Researcher: The target is phospholipase A2 from Branchiostoma, perhaps a single domain of it.
Target sequence: MVQLLPLFCLTTIALCGHVDAMPKAVTQLGVMITKVTGRPPWKYWNYGCWCGKGGQGPAVDDTDSCCRTHDFCYEDLGKPPCKWTFKQYVTSYKYTIDGKTVTCGDQKGTCKRTLCECDKALVNCFTRSPYVEKHDHMDQTICKKGNSTEVMDADLPWSFQ
Starting binder: MPRRRGRRLDAAMPSRIAHGLMMLAFYILAGRPLDEAIFLARELLDDIDDAIDATDDPENRAVLERLKRRLERVLRALEEAARQ

A model of the two together, with the target as the first chain:
């Protein structure tokens, strides 16, 4: 059975059909990000030191801190009740979004509930955190271990003109 | 051993693959440039291959291999669309 996509399709029906054939677990976080923040998920794919590809070092801002916390939340899925390593890609959970309010619907203490709460916490954190455009696709060499200071050099002179 | 950088992939591999799948899905839905979607799909397949090599659990391997086959179909469809 072909399911209708939860979002509109801006490419060919054939390509969107491939997305529709993926488990809902693949798109559920992205739906949450889009509806709660109003930003497409790729705005968070390569942001700061922690959003997207994983990370290291101190977070560069509050938005990046959200991603760091979410990465640790996902890491903790390896513990009870989930004990997962890779099953989150196929584990869909029950949720509703009313306006910008996310409600997780699975029973507390279950793995699906734990996964949903990780994702809900991320998008709520995003809504209270400024999006800093210069941290999108920033140079990540400053994130390397050994640079434990994330403080920007505020001593750069205002020497223009 | 740089556990926080080089080995972050081991600990963060589940979130990396989940985020990558999500990004690819939304790139396609939004009609983003096909070359960008193809690049994401190839990087994601590499991550999935690394995960397949790293897991010794048959159930996890079966999930990852099913995901890989679906992504290979997606990649071929993207490549065909890019040729037109």
């Amino acid at each position: 059975m072909v399911q209708l996509l939860p979002l509109f399709c801006l490419t060919t029906i054939a390509l969107c059909g491939h997305v529709d054939a993926m488990p809902k677990a693949v798109t559920q976080l992205g739906v949450m990000i889009t509806k709660v923040t109003g930003r497409p998920p790729w705005k968070y794919w390569n942001y700061g030191c922690w959003c997207g590809k994983g990370g290291q070092g101190p977070a560069v801002d509050d938005t990046d801190s959200c991603c760091r916390t979410h990465d640790f939340c996902y890491e903790d899925l390896g513990k009870p009740p989930c004990k997962w390593t890779f099953k989150q890609y196929v584990t869909s959970y029950k949720y509703t979004i009313d306006g910008k309010t996310v409600t997780c619907g699975d029973q507390k203490g279950t793995c699906k509930r734990t996964l949903c709460e990780c994702d809900k916490a991320l998008v709520n954190c995003f809504t209270r955190s400024p999006y800093v455009e210069k941290h999108d696709h920033m140079d990540q060499t400053i994130c390397k271990k050994g640079n434990s200071t994330e403080v920007m050099d505020a001593d750069l002179p205002w020497s223009f003109q | 051993m740089p556990r926080r950088r080089g080995r972050r992939l081991d600990a963060a591999m589940p979130s990396r693959i989940a985020h990558g799948l999500m990004m690819l899905a939304f790139y396609i839905l939004a009609g983003r440039p096909l070359d960008e979607a193809i690049f994401l799909a190839r990087e994601l397949l590499d991550d999935i291959d690394d995960a397949i090599d790293a897991t010794d659990d048959p159930e996890n391997r079966a999930v990852l291999e099913r995901l890989k086959r679906r992504l290979e179909r997606v990649l071929r469809a993207l490549e065909e669309a890019a040729r037109q």
Every structure and every verdict on binding here is the output of a structure prediction model; no assay has measured any of it.

Researcher: The first candidate carries p.Met22His and p.Val63Arg. In the binder's first helix, Met22 sits against the target's Leu29, Gly30 and Ile33; in its third, Val63 rests on the target's Val90. Can you tell me whether the pair improves or worsens binding to the target?

Modeller: Worsens it, by a large predicted margin, so the starting design remains the running best. The model finds no docked arrangement it trusts, so there are no new contacts to read. Both substitutions put polar or charged groups where greasy side chains met greasy residues, a likely cause, though the two can't be separated.

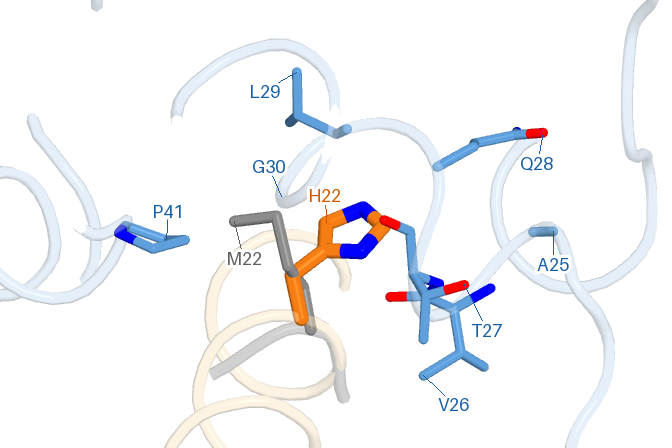
Close-up of p.Met22His, with the old side chain gray, the new one orange and the target's residues, including Leu29 and Gly30, blue. Only one of the repeated predictions is pictured each time, with dashes for its possible hydrogen bonds; the description keeps to bonds found in a majority of the models.

Researcher: Next come p.Arg5Gln, p.Ile17Val, p.Tyr27His and p.Asn60Arg. Arg5 has no steady partner, Ile17 lies on the target's Tyr89, Tyr27 on its Trp42 and Asn60 on its Phe86. Assess whether this set damages binding to the target.

Modeller: It does; predicted binding suffers badly, and the running best stands. The binder's placement is again too uncertain to show replacement contacts. One possible contributor is Arg60, which brings positive charge near the target's Lys87, but four changes arrive together and none can be singled out.

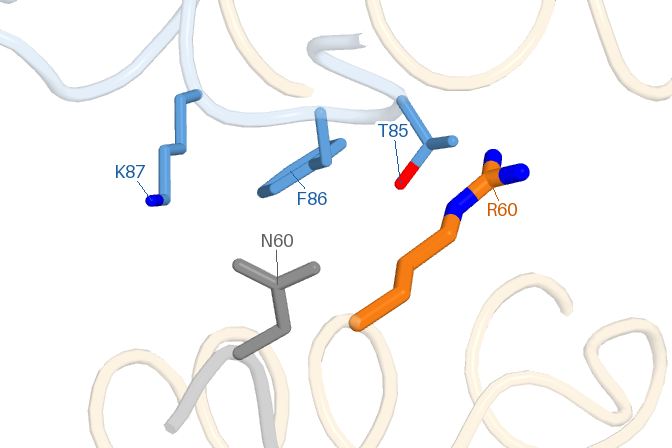
Close-up of p.Asn60Arg beside the target's Thr85, Phe86 and Lys87.

Researcher: This candidate has p.Arg4His, p.Ile17Phe, p.Arg32Ile and p.Leu64Ile. Arg4 only grazes the target's Gln56, Ile17 meets Tyr89, Arg32 lies along Trp42, and Leu64 covers Phe86 and Tyr89. May I ask you to tell me whether it binds the target less or more avidly than the running best?

Modeller: Far less avidly, by prediction, and nothing is carried forward. No reliable pose emerges. Ile17 has now been replaced by something smaller and something larger, each time in a failing group, which hints at a close fit there without proving it.

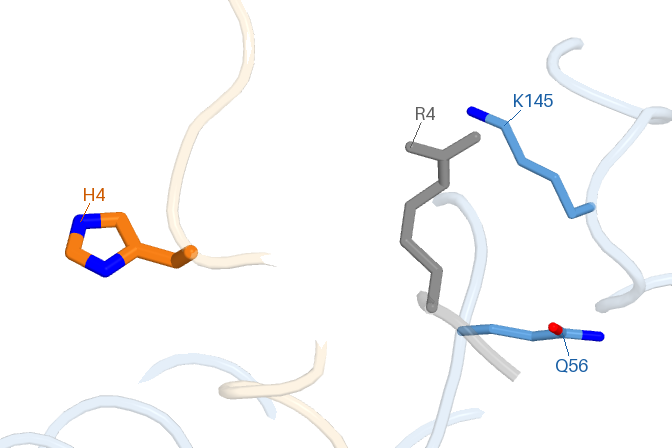
Close-up of p.Arg4His near the target's Gln56 and Lys145, with the variant laid onto the earlier design's pose.

Researcher: Now p.Arg16Ser with p.Gly20Ala, both in the first helix. What's the binding outcome?

Modeller: Arg16's side chain hydrogen-bonds to the backbone of the target's Lys53 and also lies against that residue; Gly20 just brushes Trp45. The prediction is a large reduction, and the running best is kept. The model can't place the variant with confidence. Serine is too short to replace arginine's reach, which may matter, but the added methyl at position 20 could contribute too.

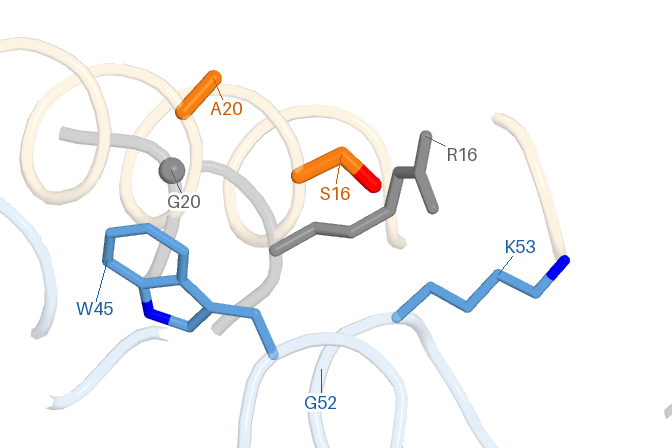
Close-up of p.Arg16Ser and p.Gly20Ala, with the target's Trp45, Gly52 and Lys53.

Researcher: Does combining p.Arg4Ala, p.Met23Asn, p.Ala25Leu and p.Arg73His make this binder a better binder? Met23 covers the target's Trp42 and Trp45, Ala25 touches Val19, and Arg4 and Arg73 make only glancing contact with Gln56 and His18.

Modeller: No, a much worse one as computed, so the set is dropped. The interface can't be resolved reliably. Polar Asn23 seems poorly suited to two tryptophans, though the other three changes remain possible causes.

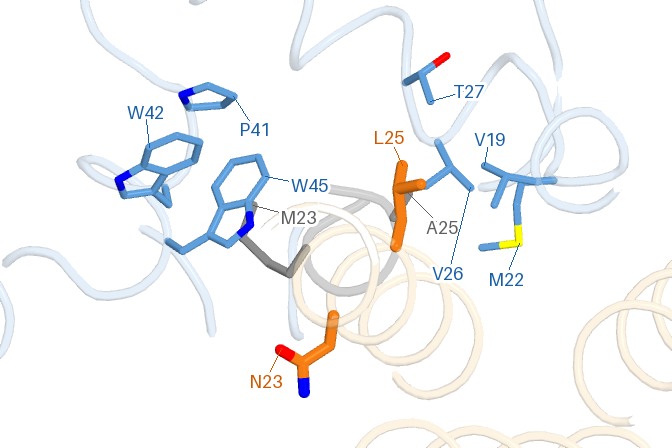
Close-up of p.Ala25Leu and p.Met23Asn, with the target's Val19, Trp42 and Trp45 among the residues drawn.

Researcher: Position 22 returns with p.Met22Arg, alongside p.Leu29Ala. Leu29 nestles against the target's Cys16 and Val19, and its backbone hydrogen-bonds to the backbone of Leu10. Can you tell me whether this improves or worsens binding to the target?

Modeller: Worsens it, again by a wide predicted margin; the running best is unchanged. No dependable pose is available. Arg22 places charge in a hydrophobic patch while Ala29 gives up bulk, and either loss could explain the result.

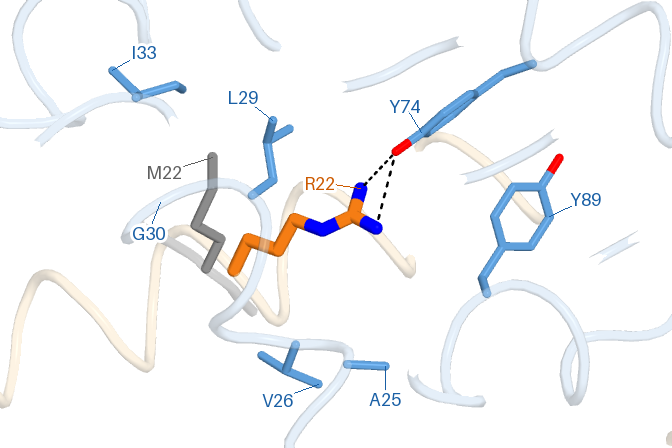
Close-up of p.Met22Arg among target residues including Val26, Leu29, Gly30 and Ile33.

Researcher: The next candidate pairs p.Ser15Arg, in the first helix, with p.Ala51Leu, in the second. Ser15 hydrogen-bonds to the target's Asp71, and Ala51 touches Phe86. Assess whether they damage binding to the target.

Modeller: They don't; predicted binding improves, and both substitutions enter the running best. Arg15 forms a salt bridge with Asp71, hydrogen-bonds to Lys53's backbone and lies on Tyr89. Leu51 reaches Trp158. The whole pose shifts, and Met22 loses Ile33. Arginine's charge opposite aspartate is a plausible benefit, but Leu51's share is unknown.

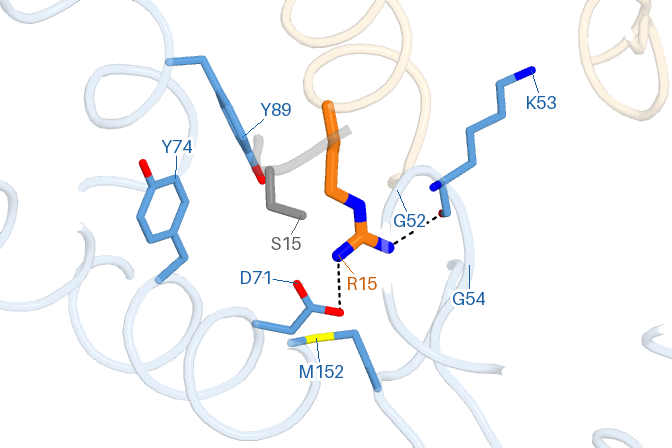
Close-up of p.Ser15Arg with the target's Lys53, Asp71 and Tyr89 among the residues drawn.

Researcher: Now p.Phe26Pro and p.Glu59Met. Phe26 fills a pocket made by the target's Thr27, Gly30, Val31, Pro41 and Trp42, while Glu59 forms a salt bridge with Lys87. May I ask you to tell me whether this variant binds the target less or more avidly than the running best?

Modeller: Far less avidly, the model predicts, and neither change is retained. It offers no pose worth interpreting. Proline lacks phenylalanine's aromatic ring and methionine can't pair with a lysine's charge, so both sites probably lose something.

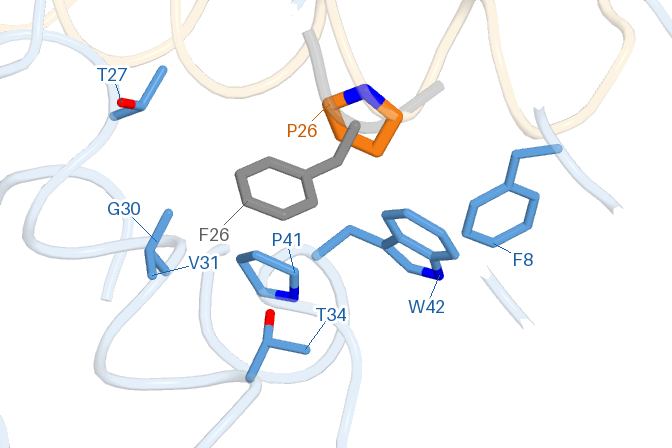
Close-up of p.Phe26Pro amid target residues including Thr27, Val31, Pro41 and Trp42.

Researcher: What's the binding outcome of p.Pro14Ile with p.Leu67Lys? Pro14 touches the target's Phe86, Tyr89, Trp158 and Phe160; Leu67, in the third helix, sits on Pro23.

Modeller: A large predicted reduction, leaving the running best in place. The model commits to no arrangement. Lys67 swaps a hydrophobic contact for a charge, which may hurt, but Pro14's part can't be excluded.

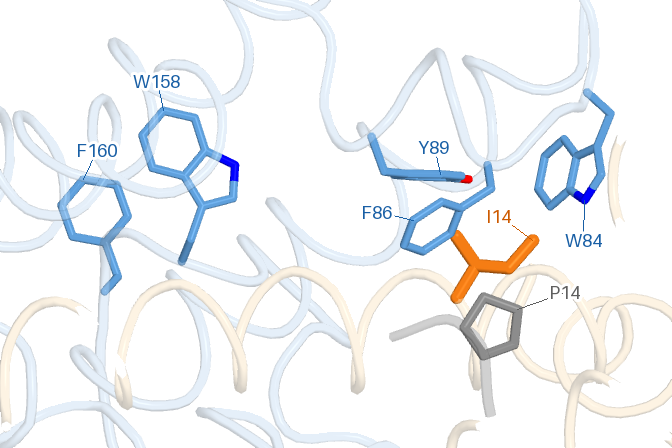
Close-up of p.Pro14Ile with the target's Phe86, Tyr89, Trp158 and Phe160 among the residues drawn.

Researcher: Does p.Met23Leu with p.Leu51Ile make this binder a better binder? Met23 now rests on the target's Trp45 alone, and Leu51 on Trp158.

Modeller: No, it's predicted to be about the same, so the running best keeps Met23 and Leu51. Leu23 covers both Trp42 and Trp45, but Ile51 finds no steady partner and Arg16 no longer lies against Lys53. Those gains and losses may roughly cancel.

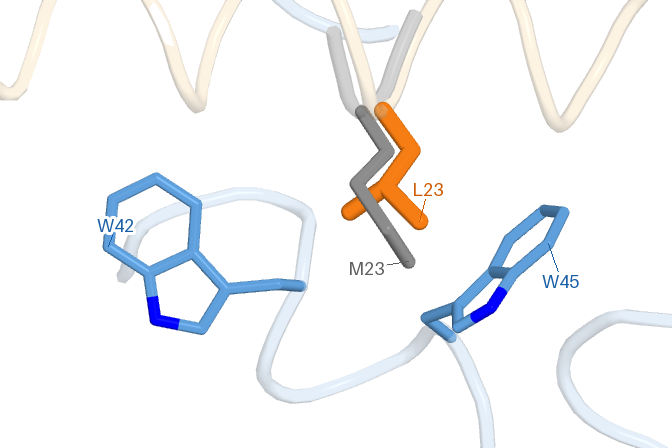
Close-up of p.Met23Leu against the target's Trp42 and Trp45.

Researcher: Two loop positions change next, p.Gly31Phe and p.Asp56Tyr. Gly31 skims the target's Leu10 and Thr11; Asp56 skims Gln161. Can you tell me whether they improve or worsen binding to the target?

Modeller: Worsen it, plainly, in the model's ranking; both are left out. Phe31 does gain Phe8 and Thr12, while Tyr56 makes only light contact with Phe160 and Gln161. Meanwhile Leu29 loses Phe8 and its backbone bond to Leu10, and Asn60 loses Phe86. The bulky new side chain may displace its neighbors.

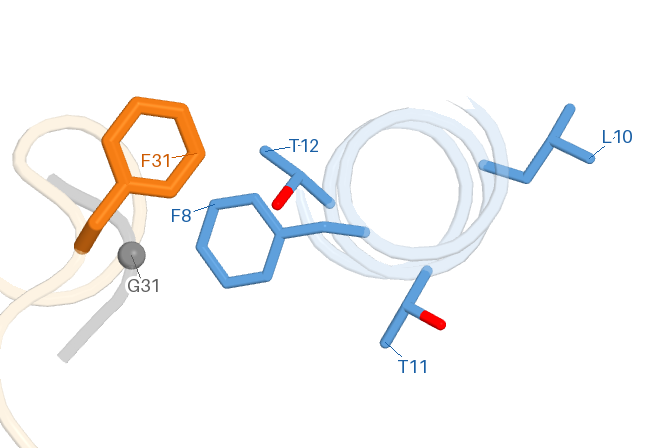
Close-up of p.Gly31Phe with the target's Phe8, Leu10, Thr11 and Thr12.

Researcher: Then p.Arg4His, p.Ala54Phe, p.Asp57Gly and p.Leu78Met. Arg4 and Ala54 lack steady contacts, Asp57 grazes the target's Phe160 and Gln161, and Leu78 sits on Leu15. Assess whether this damages binding to the target.

Modeller: It does; binding is predicted to suffer, and the running best holds. Gly57 gains a backbone-to-backbone hydrogen bond with Phe160, and Arg15 adds Tyr74. However, Met78 merely grazes Leu15 and Val63 loses Val90; His4 and Phe54 still reach nothing steadily. The weakened hydrophobic contacts may outweigh the gains.

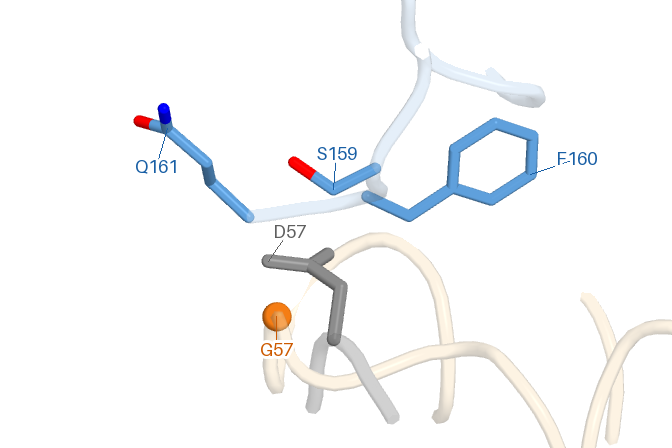
Close-up of p.Asp57Gly near the target's Ser159, Phe160 and Gln161.

Researcher: Here are p.Arg15His and p.Leu29Ile. Arg15 holds the target's Asp71, Lys53 backbone and Tyr89; Leu29 covers Phe8, Cys16 and Val19, with its backbone bonded to Leu10's. May I ask you to tell me whether this variant binds the target less or more avidly than the running best?

Modeller: Less avidly, by a plain predicted margin, so Arg15 and Leu29 stay. His15 keeps a hydrogen bond to Asp71 and touches Tyr74, but loses Lys53 and Tyr89. Ile29 keeps the backbone bond and Val19 only. Elsewhere, small gains accompany the loss of Val63's contact with Val90. Histidine's shorter reach is one likely factor.

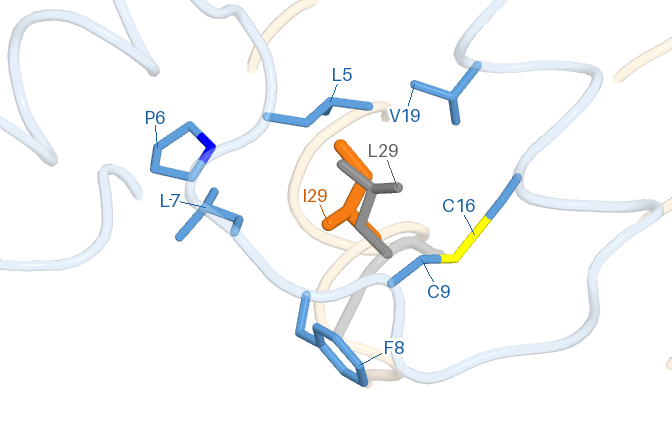
Close-up of p.Leu29Ile with target residues including Phe8, Cys16 and Val19.

Researcher: What's the binding outcome of p.Asp10Glu with p.Ala30Glu? Asp10 lightly meets the target's Ala154 and Trp158, and Ala30 lies on Trp42.

Modeller: A predicted reduction, and neither is adopted. Glu10 loses its light contacts, and Glu30 only skims Phe8, Leu10 and Trp42. A charge beside these hydrophobic residues is probably unwelcome.

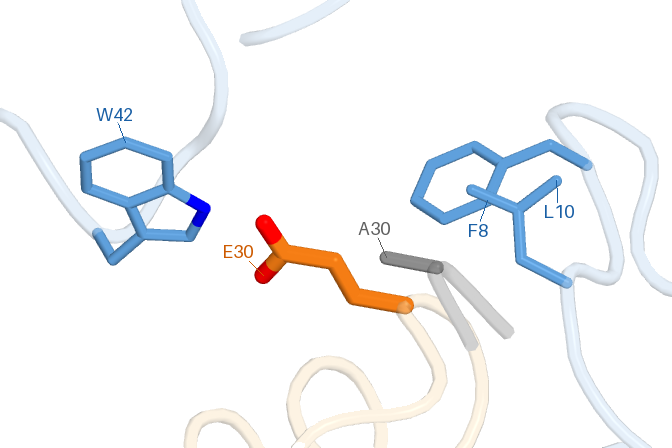
Close-up of p.Ala30Glu near the target's Phe8, Leu10 and Trp42.

Researcher: Does p.Ala11Lys with p.Leu29Lys make this binder a better binder? Ala11 touches the target's Leu156, and Leu29 has the contacts you just described.

Modeller: Yes, it does, according to the prediction, and both lysines join the running best. Lys29 keeps Cys16, Val19 and the backbone bond to Leu10, gives up Phe8, and gains a salt bridge with Asp20. Lys11 moves to Trp158, and Arg70 picks up Met22 of the target. The new charge pairing at Asp20 may help, though Lys11 isn't isolated.

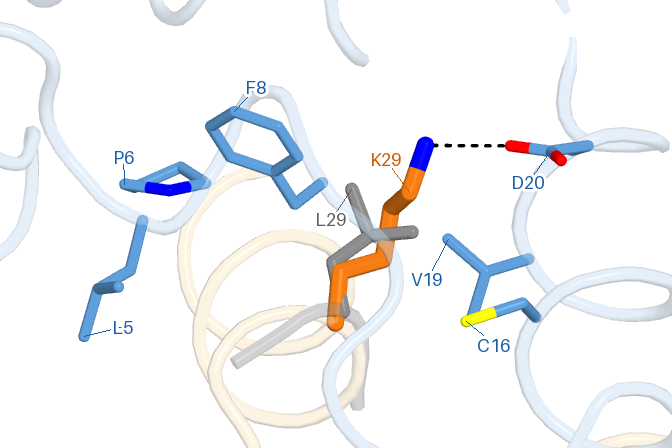
Close-up of p.Leu29Lys with the target's Cys16, Val19 and Asp20 among the residues drawn.

Researcher: This candidate brings p.Leu9Thr, p.His19Gln, p.Met23Ile and p.Ala25Tyr, all in the first helix. Leu9 has no steady partner, His19 and Met23 rest on the target's Trp45, and Ala25 skims Val19 and Thr27. Can you tell me whether they improve or worsen binding to the target?

Modeller: Improve it, in the model's estimate, and all four are carried forward. Tyr25 covers Val19 and Thr27 and hydrogen-bonds to Asp20; Ile23 spans Pro41, Trp42 and Trp45; Thr9 meets Leu156. Gln19 has only light contacts. The pose shifts, with scattered gains and losses elsewhere. Tyr25's larger, aromatic yet polar side chain may contribute, but the four aren't separated.

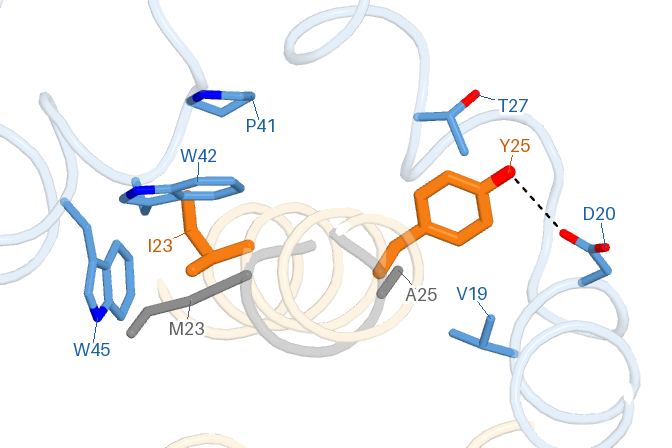
Close-up of p.Ala25Tyr and p.Met23Ile with target residues including Val19, Asp20, Trp42 and Trp45.

Researcher: Which design finishes as the overall best?

Modeller: This last one, predicted to be far better than the starting design, with a confident modelled interface.
Final binder: MPRRRGRRTDKAMPRRIAQGLMILYFYIKAGRPLDEAIFLARELLDDIDDLIDATDDPENRAVLERLKRRLERVLRALEEAARQ

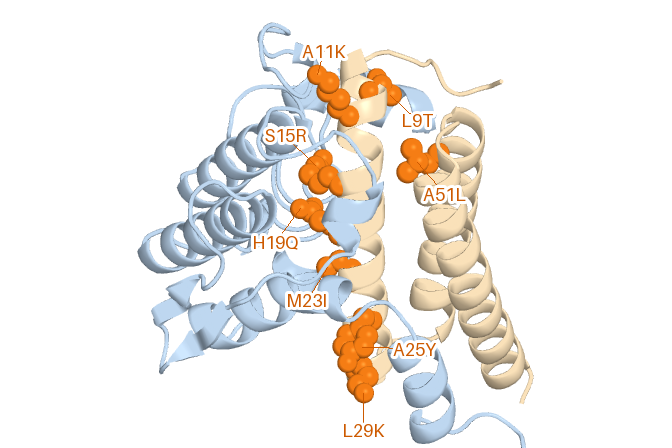
The whole final complex, target pale blue and binder pale orange, with side chains that differ from the start as orange spheres.

Researcher: So what does this target want from a binder?

Modeller: The predictions favor a first helix that carries most of the interface. Its hydrophobic face needs Met22 against the target's Val26, Leu29 and Gly30, and Phe26 in the pocket by Trp42; polar or charged replacements at 22 and proline at 26 appear only in variants that fare far worse. Position 23 wants a hydrophobic side chain for the tryptophans: leucine is tolerated and isoleucine sits in the best design, while asparagine falls in a failing set.

Around that face, charge should answer charge. Arg15 suits Asp71 better than histidine appears to, and Lys29 and Tyr25 both engage Asp20. At 29, alanine and isoleucine belong to losing pairs. At 25, leucine belongs to a losing set, so size alone may not be enough.

The third helix supports this with Glu59 facing Lys87 and with Leu64 and Leu67 on hydrophobic residues. The predictions advise against placing charge at positions 30, 63 or 67, or disturbing Ile17 and Arg16 without good reason. Since every substitution was tried in company, these are leanings to test one at a time.